# Designing a minibinder for a DUF7734 protein

The target is a DUF7734 domain-containing protein from Cyanophyceae, the cyanobacteria. Its binding site spans strands and loops rich in tyrosine, serine and proline.

Target sequence: MSAPIGFRLEKYGRKHPEEVLIVNLQKASGEPDTVLIYNGYSSSLMHSTIYDPDIPLITKEDQIISIDRLASPYDPVQPNYLQTGLTRQEMEQLLLQENI

Starting binder, a 92-residue helical design: QKPINFRLLVFFARQLVQLRGSSKKQIKNTFEFLRENGLIDEDLEFDDDVEEDDLDDVILKMFRSMLKKAKHNRKAYEMVRKLKKKFLKEIQ

Predicted complex (target, then binder):
């Protein structure tokens, strides 16, 4: 698969509008980040970013630590987790099963 | 003042559309998160005694406040405005 992981995760979100993804990652700088993905749109929870919906936030230089699947709508106080702690490899297997 | 996270603002504007019919508690959780993160006016207060029939008005208040926060980013403002219109169509 040659598509960048950020685009693939956004495609998953478009296919599954009933879900929100939380992506815990480490930037190339070593700095942690948490990225929310819903319906094909990504947002950093921790860092203010330029609003350009055509550019995914997650780049190939980011190290994905874990991915959580949640039911939408996202409750920031009591999140409704469907699945937690997916590794990048486990998530990539799910993406392949979904033909993404 | 902390710069506004416009991607997060639009993310939650999308979530507000999905909050129709949600519990008072979930709407309050979102309200307080938005206020704490500067995405709505810090002076807004959530009325814990709000009636179930008035919860849509609370969500509309949140949309209007988000529009004020988004004034300086045309793309974010237009997206929030579209989402507010979508919400209004769904509650009629």

Nothing here is measured: all structures and effects on binding are computed predictions. Each round mutates the running best. Target residues are labelled as such, and all others belong to the binder.

## Round 1

Could R to K at position 14 and A to V at position 76 loosen the binder's grip? No, the predicted grip stays about the same, and neither is kept. K14 lies against target Y38 and Y41, and V76 against target Y51, as their predecessors do.

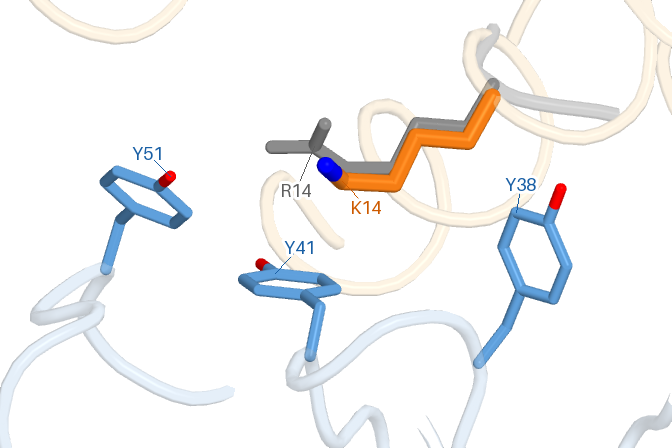
R to K at position 14 is shown with the old side chain gray, the new one orange, and target Y38, Y41 and Y51 blue. Here and below, any dashes link polar atoms that lie close in one sampled model; the discussion ignores those that don't recur across predictions.

## Round 2

How would binding shift with L to M at position 19? It is predicted to strengthen, and the mutation is kept. Both side chains reach from helix 1 to target P73, but flexible methionine may fit the ring better.

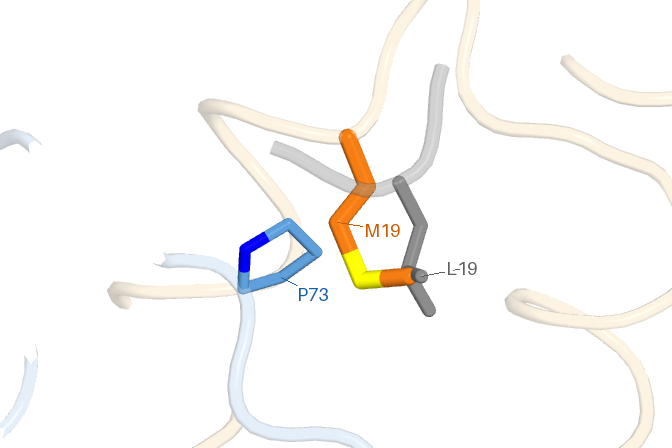
L to M at position 19 appears beside target P73.

## Round 3

Do R to L at position 7 and A to I at position 76 reduce binding? Yes, predicted binding falls, so both are dropped. In helix 1, R7 hydrogen-bonds to the backbone of target S42, I50, D52 and I55. Leucine preserves the packing but loses these bonds, the likely cause. I76 makes no lasting contact.

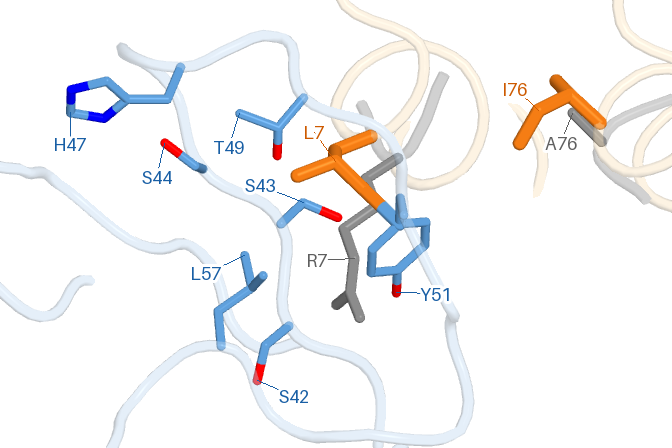
R to L at position 7 and A to I at position 76 appear with target S42, S43, Y51 and L57.

## Round 4

What should we expect from Q to N at position 15 and M to F at position 66? Predicted binding improves, and both carry forward. The shorter N15 keeps the hydrogen bond to target Y74's backbone while leaving target Y38. Position 66, in helix 3, has no stable target contact, though either mutation could be responsible.

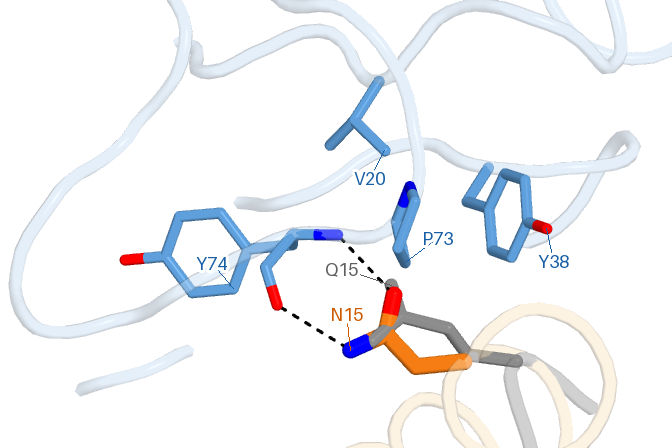
Q to N at position 15 appears with target Y38, P73 and Y74.

## Round 5

Should we worry about N to S at position 29 and A to V at position 76? Yes, binding is predicted to worsen sharply, and both are discarded. In helix 2, S29 still touches target V77 but loses the hydrogen bond to target D75. That loss probably dominates, since V76 appears tolerated in round 1.

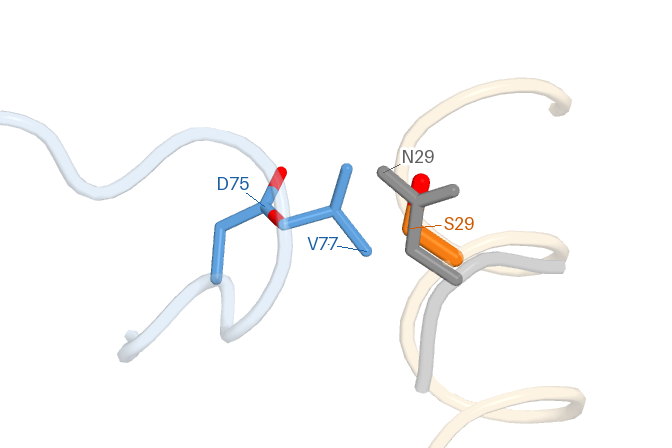
N to S at position 29 appears with target D75 and V77.

## Round 6

Could R to M at position 14 and Q to S at position 26 cost some grip? No, the modelled grip tightens, and both stay. M14 covers target Y38 and Y41 as arginine does, and an uncharged chain may suit those rings better. Position 26 only grazes target D75, before and after.

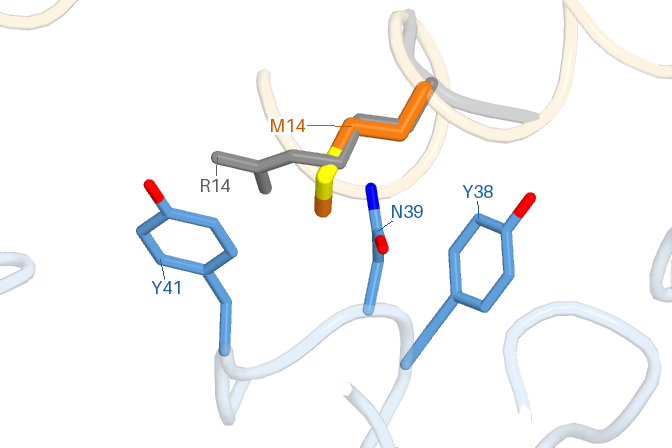
R to M at position 14 appears with target Y38, N39 and Y41.

## Round 7

How would binding respond to S to A at position 22? It is expected to hold, and the running best stands. This loop serine only brushes target P73, so losing that contact seems unimportant.

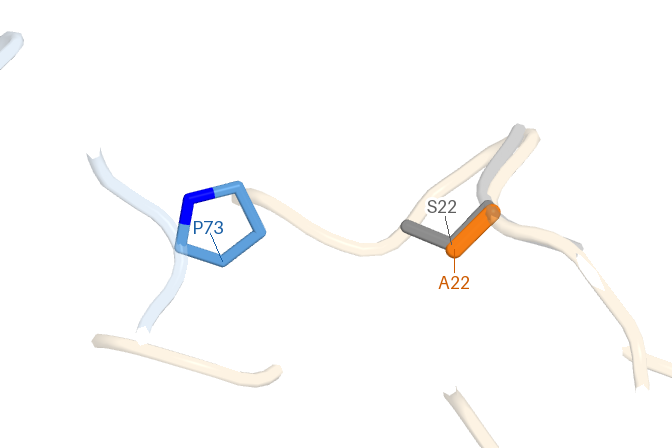
S to A at position 22 appears with target P73.

## Round 8

Do P to Q at position 3 and M to K at position 14 reduce binding? Yes, predicted binding drops steeply, and neither stays. Position 3 remains marginal beside target S48. K14 still meets target Y38 and Y41, so restoring a charge against these rings is the likelier problem.

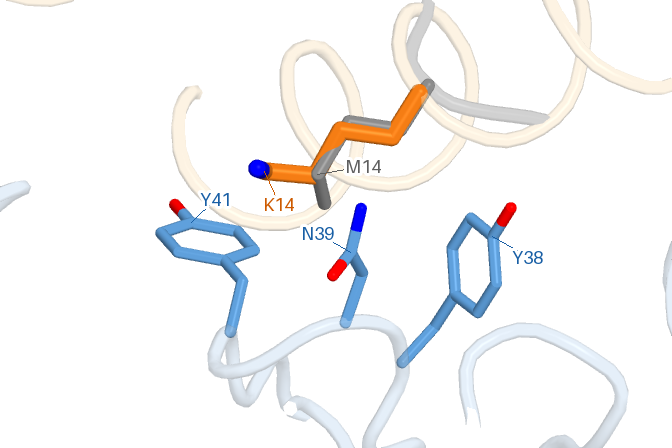
M to K at position 14 appears with target Y38, N39 and Y41.

## Round 9

What is expected of L to Q at position 8 and F to I at position 11? Predicted binding is greatly impaired, and both are rejected. Polar Q8 gives up packing against target L45, while I11 loses target V20 and Y74. Despite new contacts, both probably weaken helix 1's hydrophobic fit.

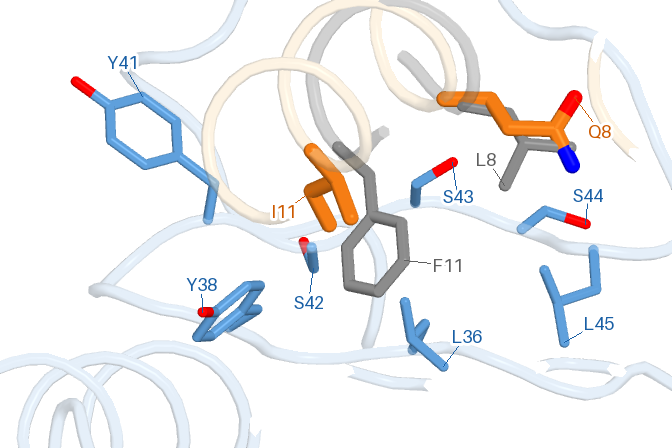
L to Q at position 8 and F to I at position 11 appear with target L36, Y38, S43 and L45.

## Round 10

Might F to Y at position 6, T to V at position 30 and N to K at position 37 wreck binding? No, they are predicted to enhance it, and all carry forward. Y6 still rests on target Y51, and V30 remains peripheral. Helix 2 gains hydrogen bonds from K37 to target L45's backbone and from S26 to target D75, which may explain the improvement.

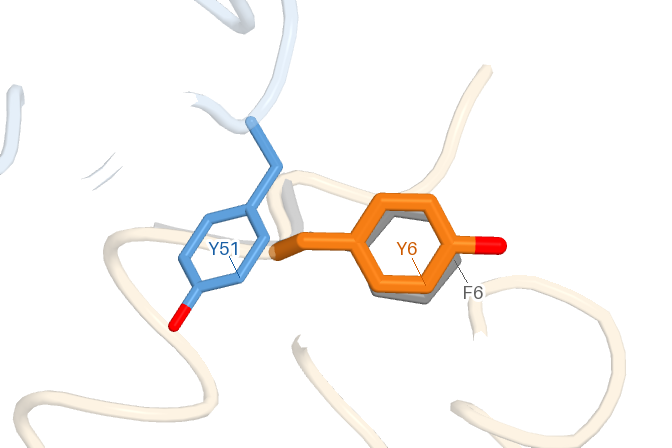
F to Y at position 6 appears beside target Y51.

## Round 11

Could I to T at position 4 and Y to F at position 6 loosen the grip? No, the computed grip is much the same, and neither is adopted. T4 adds a backbone hydrogen bond to target S48. Either ring at position 6 meets target Y51, suggesting the hydroxyl is dispensable.

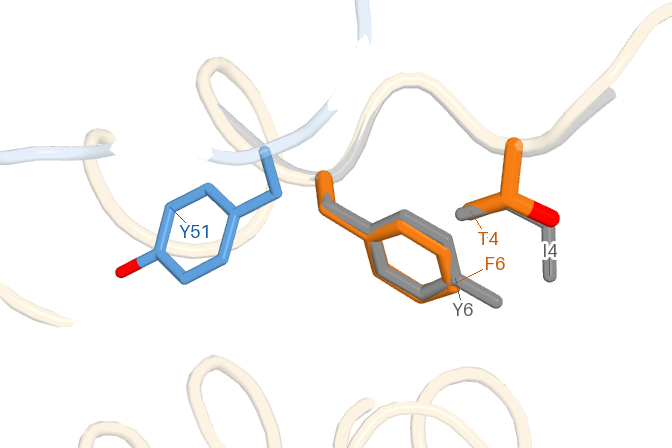
I to T at position 4 and Y to F at position 6 appear with target Y51.

## Round 12

How would binding shift with N to H at position 5, R to E at position 7 and A to S at position 76? It is predicted to weaken greatly, so none stays. H5 adds contacts, while S76 withdraws from target Y51. E7 loses the bonds to the backbone of target S42, D52 and I55, probably the main cost, as glutamate cannot donate hydrogen bonds to carbonyls.

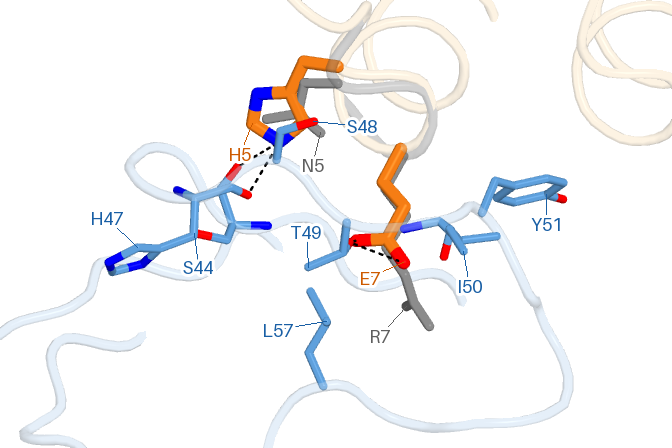
N to H at position 5 and R to E at position 7 appear with target S44, H47, T49 and Y51.

## Round 13

Does N to M at position 15 reduce binding? Yes, predicted binding falls sharply, and N15 stays. Methionine adds packing against target Y38 but forfeits the hydrogen bond to target Y74, while F11 loses target V20 and Y74. This lone mutation suggests that a compact polar residue fits here.

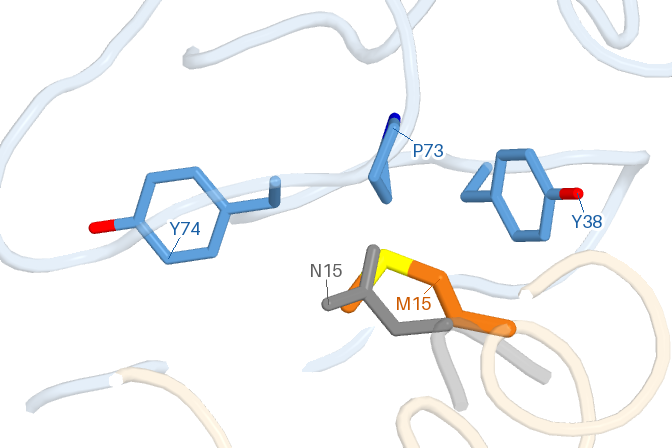
N to M at position 15 appears with target Y38, P73 and Y74.

## Round 14

What should follow from L to I at position 8, F to Y at position 12 and N to G at position 73? Modelled binding is far worse, and all are dropped. I8 keeps touching target L45, but Y12 loses target Y74 and G73 loses a faint contact with target Y51. K37's hydrogen bond also disappears, so blame cannot be assigned.

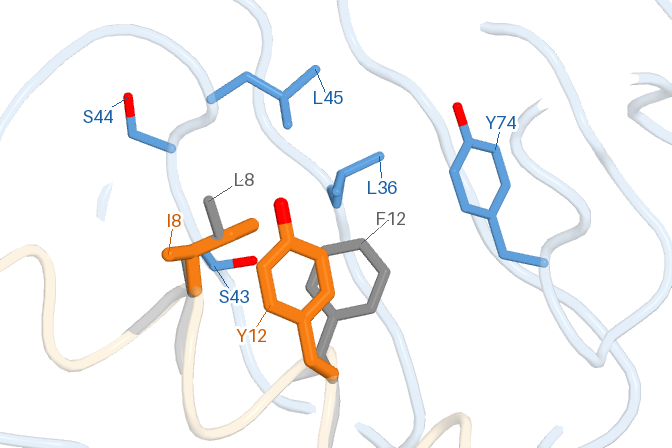
L to I at position 8 and F to Y at position 12 appear with target S43, L45 and Y74.

## Round 15

Should N to S at position 5, L to I at position 8 and K to E at position 37 worry us? Yes, binding is predicted to worsen, and none is kept. I8 retains its packing, but S5 and E37 lose hydrogen bonds to the backbone of target S44 and L45, respectively, a plausible cause.

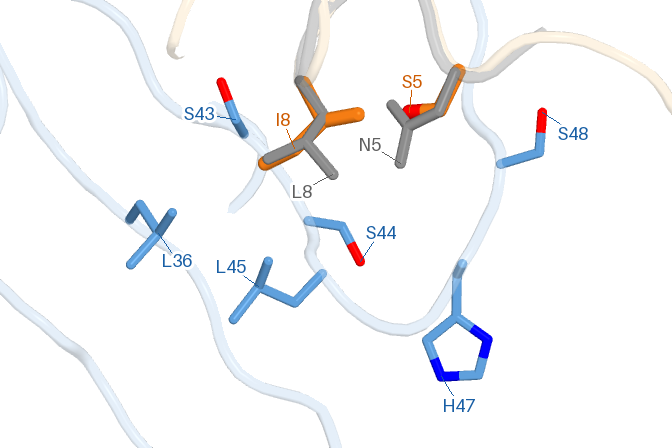
N to S at position 5 and L to I at position 8 appear with target S44, L45 and S48.

## Round 16

Could N to E at position 15 and Q to H at position 18 cost some grip? Yes, the predicted grip loosens greatly, and both are rejected. H18 remains marginal. E15 keeps the bond to target Y74 and adds one to target S72, so contacts alone do not explain the drop. Partly burying a charge might.

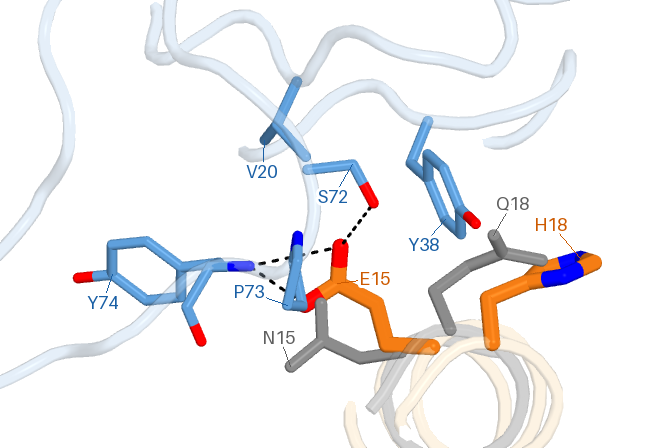
N to E at position 15 and Q to H at position 18 appear with target Y38, S72, P73 and Y74.

## Round 17

How would binding change with N to R at position 29 and A to F at position 76? It is expected to weaken, so neither stays. R29 forms a salt bridge with target D75, and F76 reaches target P53. However, S26 loses its bond to target D75 and V10 leaves target Y51, hinting that bulk displaces neighbours.

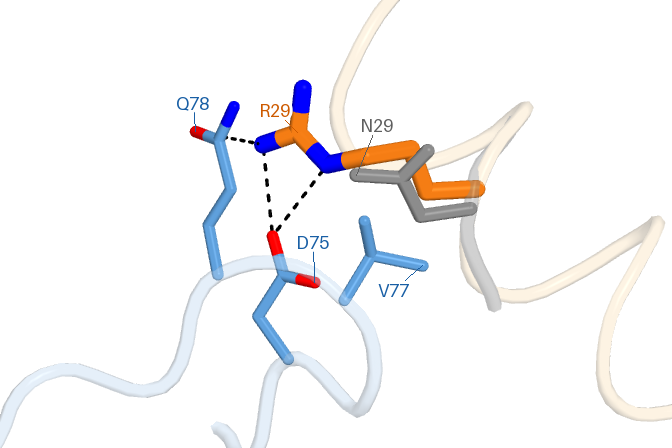
N to R at position 29 appears with target D75, V77 and Q78.

## Round 18

Do Y to F at position 6, M to E at position 19 and M to H at position 79 reduce binding? Yes, computed binding declines, and all are discarded. F6 and E19 keep their partners, and H79 in helix 4 gains a hydrogen bond to target Y51. Placing E19's charge against target P73, or losing S26's bond, may outweigh that gain.

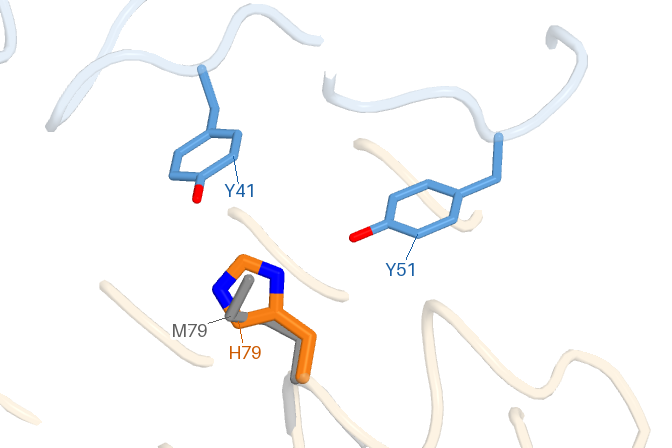
M to H at position 79 appears with target Y41 and Y51.

## Round 19

What is expected of N to Q at position 15 and N to S at position 29? Predicted binding is impaired, and the running best stands. Q15 keeps the bond to target Y74, but S29 and S26 both lack hydrogen bonds to target D75, the likelier cause given round 5.

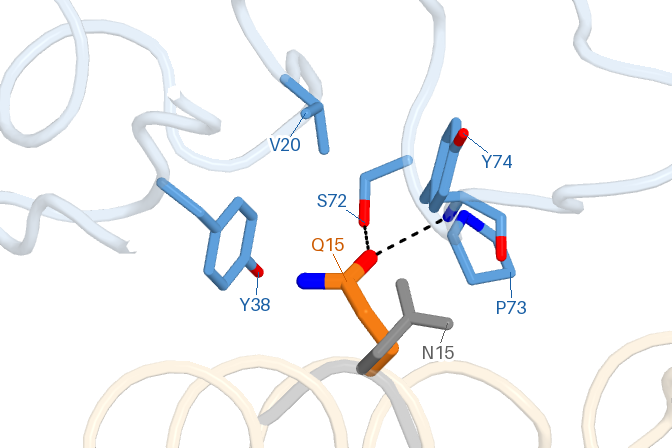
N to Q at position 15 appears with target S72, P73 and Y74.

## The overall best design

The best design comes from round 10 and is predicted to bind far better than the start, with a confidently modelled interface. It carries Y6, M14, N15, M19, S26, V30, K37 and F66.

Final sequence: QKPINYRLLVFFAMNLVQMRGSSKKSIKNVFEFLREKGLIDEDLEFDDDVEEDDLDDVILKMFRSFLKKAKHNRKAYEMVRKLKKKFLKEIQ

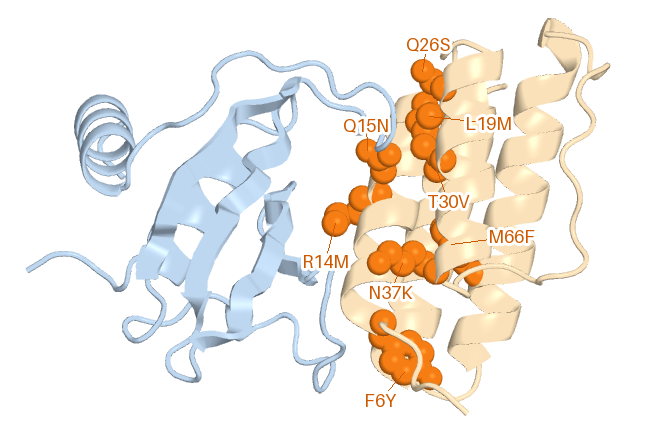
The final complex shows the target pale blue, the binder pale orange and the mutated side chains as orange spheres.

## What this target wants

The predictions favor a hydrophobic face on helix 1: L8 against target L45, F11 among target V20, L36, Y38 and Y74, and F12 against target Y74. Methionine suits positions 14 and 19, and either F or Y serves at position 6.

Around that face, they favor well-placed hydrogen-bond donors. N5, R7, N15 and K37 engage the target's backbone, while S26 and N29 engage target D75.

They disfavor replacing R7, charge at positions 14 and 19, methionine or glutamate at 15, and serine or arginine at 29. Most of these preferences are inferred from combined mutations, and extra contacts alone do not ensure better predicted binding.